# Side-chain swaps in a minibinder against a Rathayibacter DUF3151 protein

The target is a DUF3151 domain-containing protein from Rathayibacter.

Target sequence: MSGENLLDPEPNLLPDEPAFSAALARYAHPGAVEFAALAATHPRSPLAWALLADSVWGIDAALPSYAYARVGYHRGLDLLRSVGWRGQGPIPWRHGPNRGFLLSLYALRRAAESIGETEEVERLTQFLEQADPLAIGEIERYHEDALPPTAAIVILGAD

Starting binder: MFDDFSRDDLIEILRYLLPLYERFKKRAKSGGDPKDKEIAKELFEAIMELIEEILEEDEEEER

The two are predicted to dock like this:
């Protein structure tokens, strides 16, 4: 890629997670129990933790969802650093393997908002917008249109 | 709630919840919003559950 403009950094593209995709596909209707097992056996997958955070959201209260989303966020940071990210460049939602990190960030923001952590919500909103200005809208449309979280199997790199 | 996770994952979760608990405990004392007291209680209960799970794993490691 030709870098003709210094204000136009290269996008960050996380690797596929084929082992997690295969493990997830073995469940027809995974719920919170199955997602916990998936996260425990794939602890470096941001998507595994994001799906777990989603699955417990609104059932068990915001705090377990916050904790799981925070783990997914940090695992996503680990992966981003491994591909050279140092806090710069977009992390586009259209690249399927990035969605686990973005979903973790969104879930963390959602939980922070529910407990009145206003400064945290502001920071996470700014981060999401810097990563991809369309990400919040895409995630919210995804949640409105998707079947229950147990049916969201196709997110991981399938589209 | 936390049954399936490794000791390292449990400790990481605890490290994220402890500062949150301290913040809401402080808010509950100074702010008077009853929601802050409720959140602090929920945080305390989650933290105690985590500690119990970590200690159970430590006991399984001993002779």
């Amino acid at each position: 890629m030709s870098g003709e403009n210094l204000l136009d950094p290269e996008p960050n593209l996380l690797p596929d997670e084929p082992a997690f995709s295969a493990a997830l596909a073995r469940y027809a209707h995974p719920g919170a129990v199955e997602f916990a097992a998936l996260a425990a056996t794939h602890p470096r997958s941001p998507l595994a933790w994001a799906l777990l955070a989603d699955s417990v959201w609104g059932i068990d209260a915001a705090l377990p969802s916050y904790a799981y989303a925070r783990v997914g966020y940090h695992r996503g940071l680990d992966l981003l650093r491994s591909v050279g990210w140092r806090g710069q460049g977009p992390i586009p939602w259209r690249h399927g393997p990035n969605r686990g990190f973005l979903l973790s960030l969104y879930a963390l923001r959602r939980a922070a908002e529910s407990i009145g952590e206003t400064e945290e919500v502001e920071r996470l909103t700014q981060f999401l917008e810097q990563a991809d200005p369309l990400a919040i809208g895409e995630i919210e449309r995804y949640h409105e249109d998707a079947l229950p979280p147990t049916a969201a199997i196709v997110i991981l790199g399938a589209d | 709630m936390f049954d399936d996770f490794s000791r390292d994952d449990l400790i990481e979760i605890l490290r994220y919840l402890l500062p949150l608990y301290e913040r809401f405990k402080k808010r509950a004392k100074s702010g008077g919003d009853p929601k802050d007291k409720e959140i602090a209680k929920e945080l305390f209960e989650a933290i105690m559950e985590l500690i119990e799970e970590i200690l159970e794993e430590d006991e399984e490691e001993e002779r």

All structures here are modelled, and the binding effects estimated from them have not been tested by experiment.

## The first helix and its neighbours

Trial 1 makes the binder swaps D9A and R27H, for a large predicted loss against the starting design. Both sit on the first helix, where D9 lies against target W49 and R27 forms a salt bridge with target E117. Alanine offers the tryptophan less surface, and histidine is shorter than arginine and mostly uncharged. Either could matter, but the model cannot place the variant reliably, so its contacts are unknown.

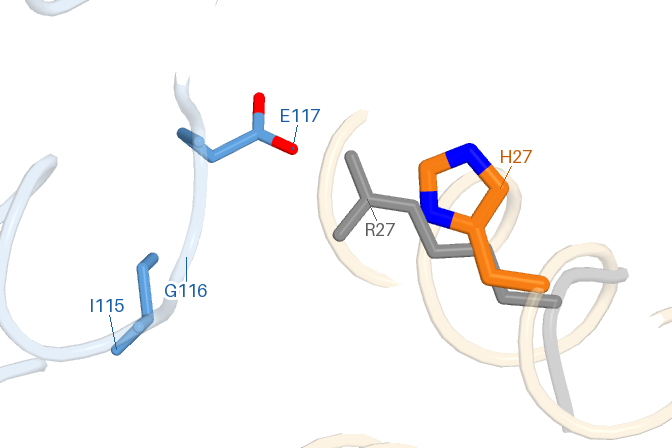
R27H overlaid on the earlier pose, with the old side chain gray, the new one orange and target I115, G116 and E117 blue. Throughout, dashed lines are the polar contacts of just the one model drawn; only those that persist from model to model count as bonds in the text.

Trial 2 combines D9Y with L43M and is far less likely to bind, by the model. Tyrosine puts a bulky ring beside target W49, while flexible methionine replaces the second-helix leucine that rests on target L63. No dependable pose emerges, so crowding near W49 is only a guess.

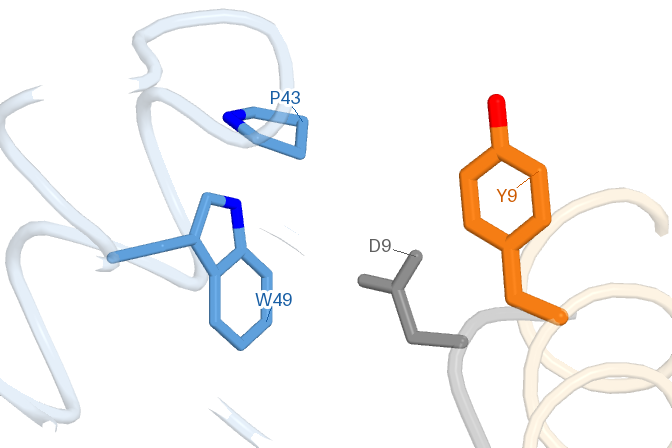
D9Y overlaid on the earlier pose, with target P43 and W49.

In trial 3, R23Q and F24R make the modelled interaction much weaker. Binder R23 pairs with target E117, and F24 covers target I115 and E117. The variant's position is uncertain, but moving the arginine along by a residue plausibly sacrifices both the charge pair and the aromatic packing.

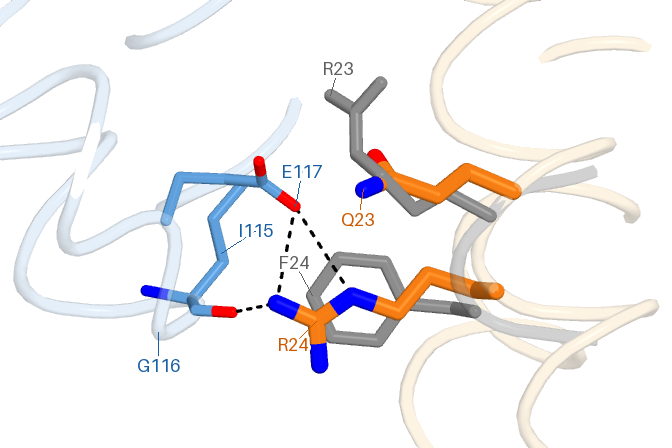
F24R and R23Q beside target I115, G116 and E117.

Trial 4, D9E with L17A, underperforms badly in silico. Glutamate keeps the negative charge beside target W49 and extends its reach. Binder L17 only grazes target A67, so shortening it might matter more to the binder's own packing. Without a trustworthy pose the cause stays open, and the starting sequence remains the best design so far.

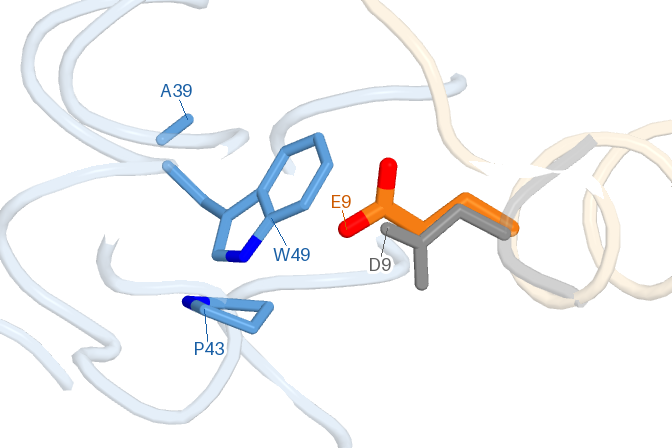
D9E overlaid on the earlier pose, with target A39, P43 and W49.

## The N-terminal loop and target Y68

Trial 5 introduces M1I and D3H, a predicted gain that becomes the best design so far. Binder M1 touches target P64 and makes a backbone hydrogen bond to target Y68. I1 keeps that bond and packs against Y68 instead, where a branched hydrocarbon may suit the aromatic ring. Position 3 has no lasting target contact before or after, so the contacts point toward I1, though neither swap is tested alone.

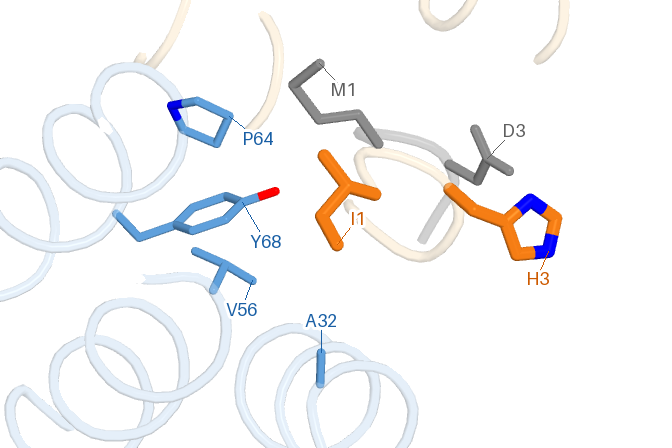
M1I and D3H with target A32, V56, P64 and Y68.

With F2L and R15G added in trial 6, the binder is predicted to bind more tightly, and both swaps carry forward. Binder F2 lies against target Y68, whereas L2 only brushes it. Position 15 holds no steady contact as either residue. Meanwhile binder I1 gains packing on target A36 and loses its hydrogen bond to Y68. The loop may settle more comfortably, but these contacts do not clearly explain the gain.

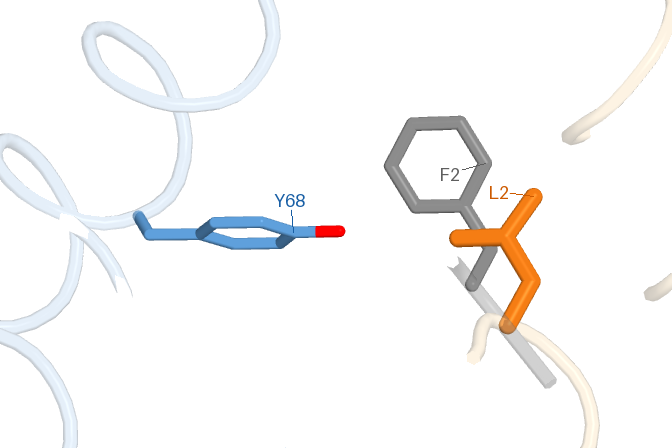
F2L next to target Y68.

## The loop near target A36 and contacts along both helices

Trial 7 brings D4Y, R27Q and I39T, and falls far below the best design so far in silico. Binder D4 skims target V33, A36, A37 and A40, a patch of small nonpolar side chains where tyrosine might fit poorly. The other swaps remove the charge facing target E117 and put a smaller, more polar residue against target I115. The model finds no convincing arrangement, and the blame cannot be divided.

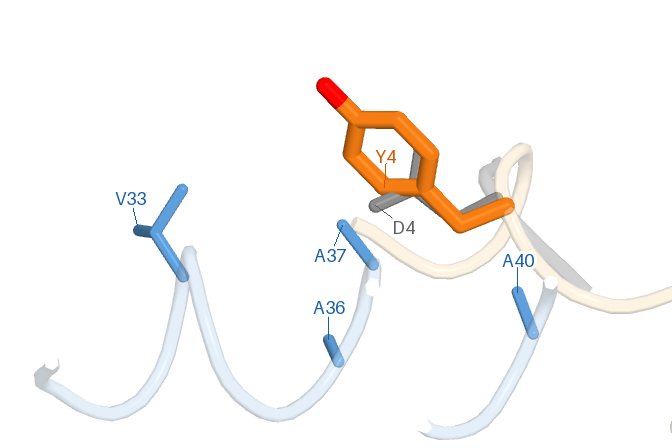
D4Y overlaid on the earlier pose, with target V33, A36, A37 and A40.

F5Y and E42P, in trial 8, give a large predicted loss. Binder F5 nestles among target A36, A40, W49, L52 and Y68, where an added hydroxyl could be costly to bury. Binder E42 hardly reaches target L63, but proline lacks the backbone NH that a helix needs and could distort the second helix. Both explanations are inferences, since the variant has no reliable pose.

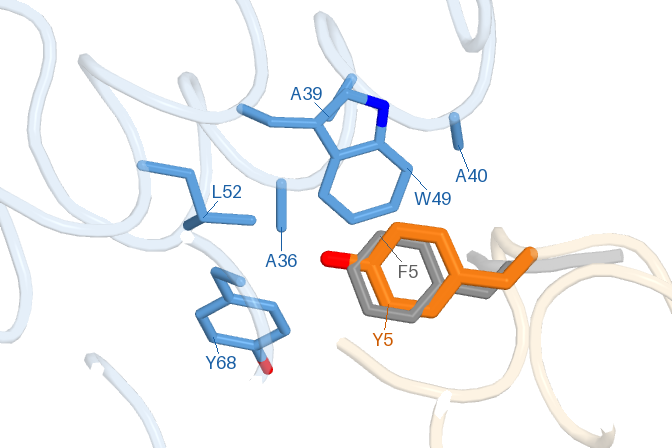
F5Y among target A36, A39, A40, W49, L52 and Y68.

Trial 9 pairs D4M with I54V and is predicted to bind far more weakly. Methionine looks chemically reasonable for the nonpolar patch around target A36, and binder I54, on the second helix, has no persistent target contact. The new complex is too uncertain to read, and the old contacts do not explain the result.

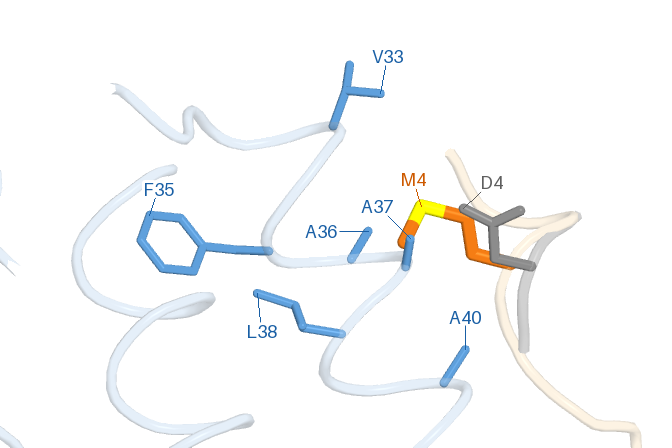
D4M overlaid on the earlier pose, with target residues including V33, A36, A37 and A40.

In trial 10, R23Q and E42S leave the design much less likely to bind, by the model. Glutamine cannot reproduce the salt bridge from binder R23 to target E117, while serine replaces a residue with only a glancing touch on target L63. The lost charge is the more obvious suspect, although serine also favors helices less than glutamate does. No settled pose is available to check either idea.

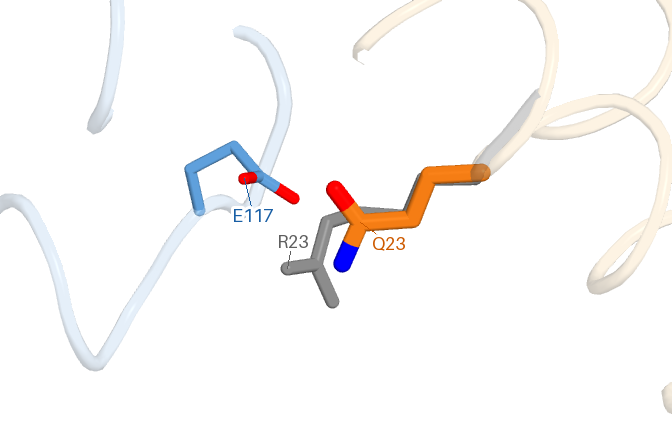
R23Q overlaid on the earlier pose, with target E117.

Trial 11 makes E12D, I13V and L43F, and the modelled interaction gets far weaker. Aspartate shortens the acid that reaches target R75, valine trims the side chain lying on target Y68 and V71, and phenylalanine enlarges the one on target L63. Each keeps its chemical class, which suggests that length and shape matter, but the variant cannot be positioned with confidence.

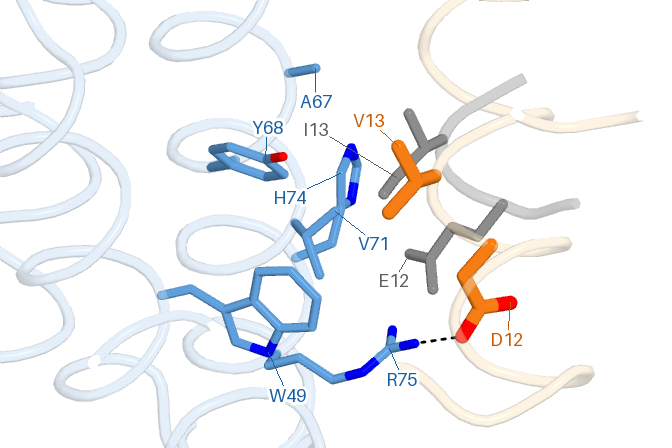
I13V and E12D with target W49, A67, Y68, V71, H74 and R75.

Trial 12, D4A with D9I, outperforms the best design so far in silico and takes its place. Where binder D4 only skims the nonpolar patch, A4 sits against target A36. I9 keeps the contact with target W49, now through a hydrocarbon side chain. Removing acids from these surfaces probably lowers the cost of shedding water. Alanine, tyrosine and glutamate at position 9 all appear in losing variants, so isoleucine's shape may matter too, though each comes with a different companion swap.

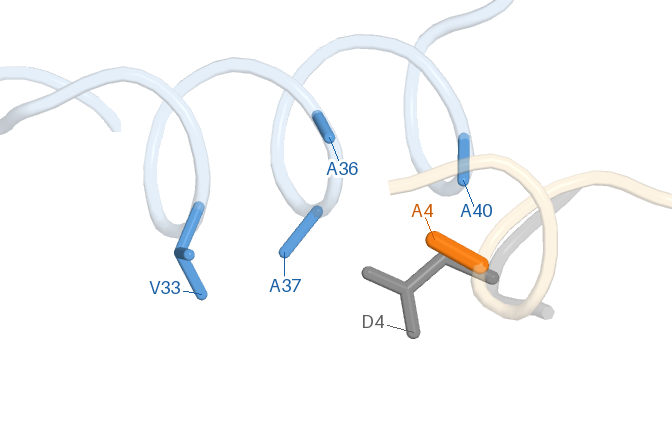
D4A facing target V33, A36, A37 and A40.

## From target A32 across to E117

Trial 13 tries I1F and R23H, and the result is a large predicted loss. Binder F1 retains the contacts of I1 with target A32 and A36 and adds V56. H23 makes a hydrogen bond to target E117 in place of the salt bridge. Elsewhere, binder A4 loses its packing on target A36, and binder I13 loses target V71. The bigger ring may displace useful contacts, and histidine may be a poor substitute for a full charge.

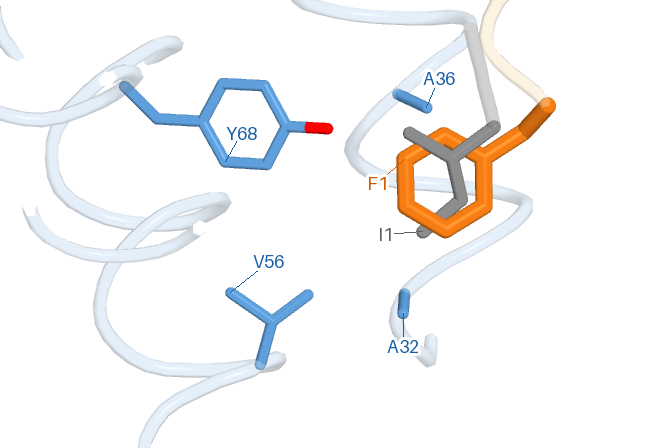
I1F with target A32, A36, V56 and Y68.

With Y16E, L17I and R23Q, trial 14 is predicted to bind much more weakly. Binder Y16 normally spreads over target R70, V71 and H74. Here the pose shifts, and E16 merely brushes target V56 and Y68. Binder I17 meets target P64, where L17 grazed Y66 and A67, and Q23 ends up near target A40, having left E117. Binder I1, F5 and I13 also lose contacts. An acid might seem suited to target R70, but losing the ring and the R23 charge together seems to unseat the helix.

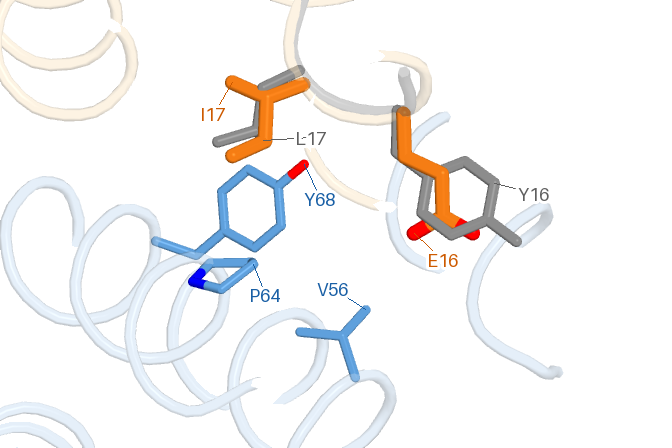
Y16E and L17I with target V56, P64 and Y68, the old binder overlaid on the new pose.

## Target L63 and the patch around A36

Trial 15 combines A4L, E42Q and A46L, and the modelled interaction gets stronger, making this the best design so far. Binder L4 keeps target A36 and extends to A37. On the second helix, A46 has no steady contact, but L46 reaches target L63 and P64. Q42, like E42, only grazes L63. The wider nonpolar coverage is a plausible reason for the gain, although no swap is isolated.

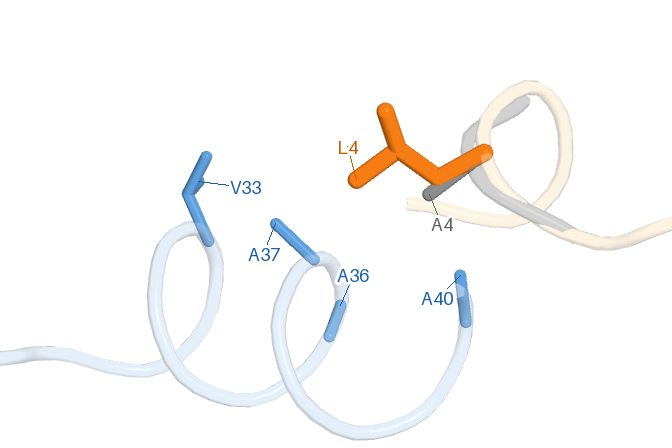
A4L beside target V33, A36, A37 and A40.

Trial 16, R7S with L43T, leaves predicted binding essentially unchanged, and neither swap is kept. Binder position 7 makes no regular target contact either way, and T43 retains only a light touch on target L63. Binder R27 trades its salt bridge with target E117 for a hydrogen bond to the G116 backbone, while binder K35 gains packing on target I115. These changes may offset one another, or binder L46 may cover L63 well enough.

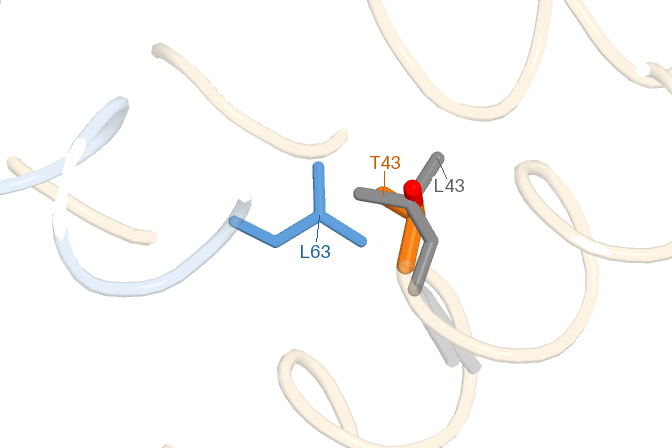
L43T next to target L63.

In trial 17, F5L and R27M come out about level in silico, so the best design so far stands. Binder L5 keeps target W49 but gives up A36, A40, L52 and Y68, and M27 scarcely meets target E117. Binder I13 gains target A67, while binder L4 loses target A37. The contacts do not explain why so much loss is tolerated, but neither the F5 ring nor the R27 charge appears essential in this background.

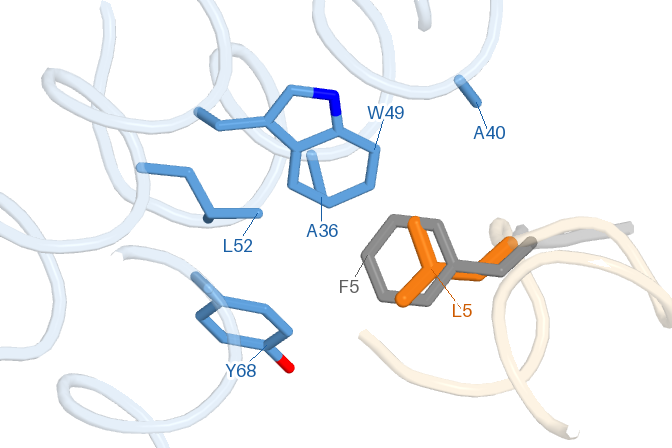
F5L among target A36, A40, W49, L52 and Y68.

## The interface as a whole

The overall best is the trial 15 design, carrying M1I, F2L, D3H, D4L, D9I, R15G, E42Q and A46L. By the model, it is far more likely to bind than the start, and its interface is predicted with confidence.

Final binder: ILHLFSRDILIEILGYLLPLYERFKKRAKSGGDPKDKEIAKQLFELIMELIEEILEEDEEEER

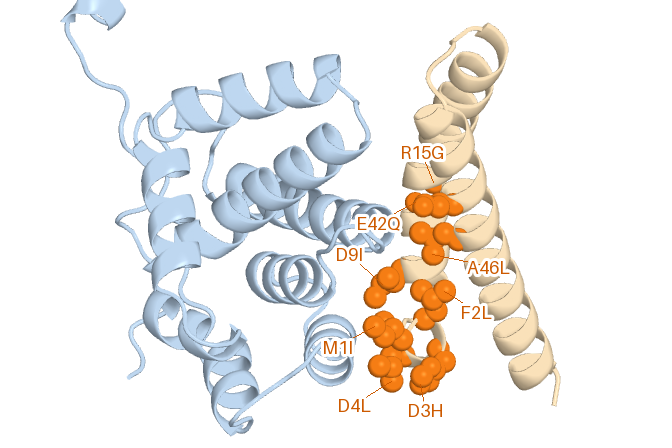
The final complex, with the target pale blue, the binder pale orange and side chains that differ from the start as orange spheres.

The predictions favor broad nonpolar coverage, with branched aliphatic residues at binder positions 1 and 4 against target A32, A36 and A37, at 9 against target W49, and at 46 against target L63 and P64. Position 5 accepts phenylalanine or leucine.

Along the first helix, the favored designs retain I13 and Y16 around target V71, E12 opposite target R75, and L20 and F24 over target I115 and E117. Binder K35 and I39 add contacts with the target's S114 backbone and I115. Arginine at binder position 23 looks worth keeping for target E117: every variant replacing it suffers a large predicted loss, though always alongside other swaps. Positions 27 and 43 tolerate some change in the final background.

The predictions argue against acids at binder positions 4 and 9, proline within the second helix, and shortening the central contacts at 12, 13 and 16. They also discourage treating bulk as coverage, since every variant that introduces tyrosine or phenylalanine fares far worse in silico. Because each trial combines swaps, these preferences remain inferences about individual positions.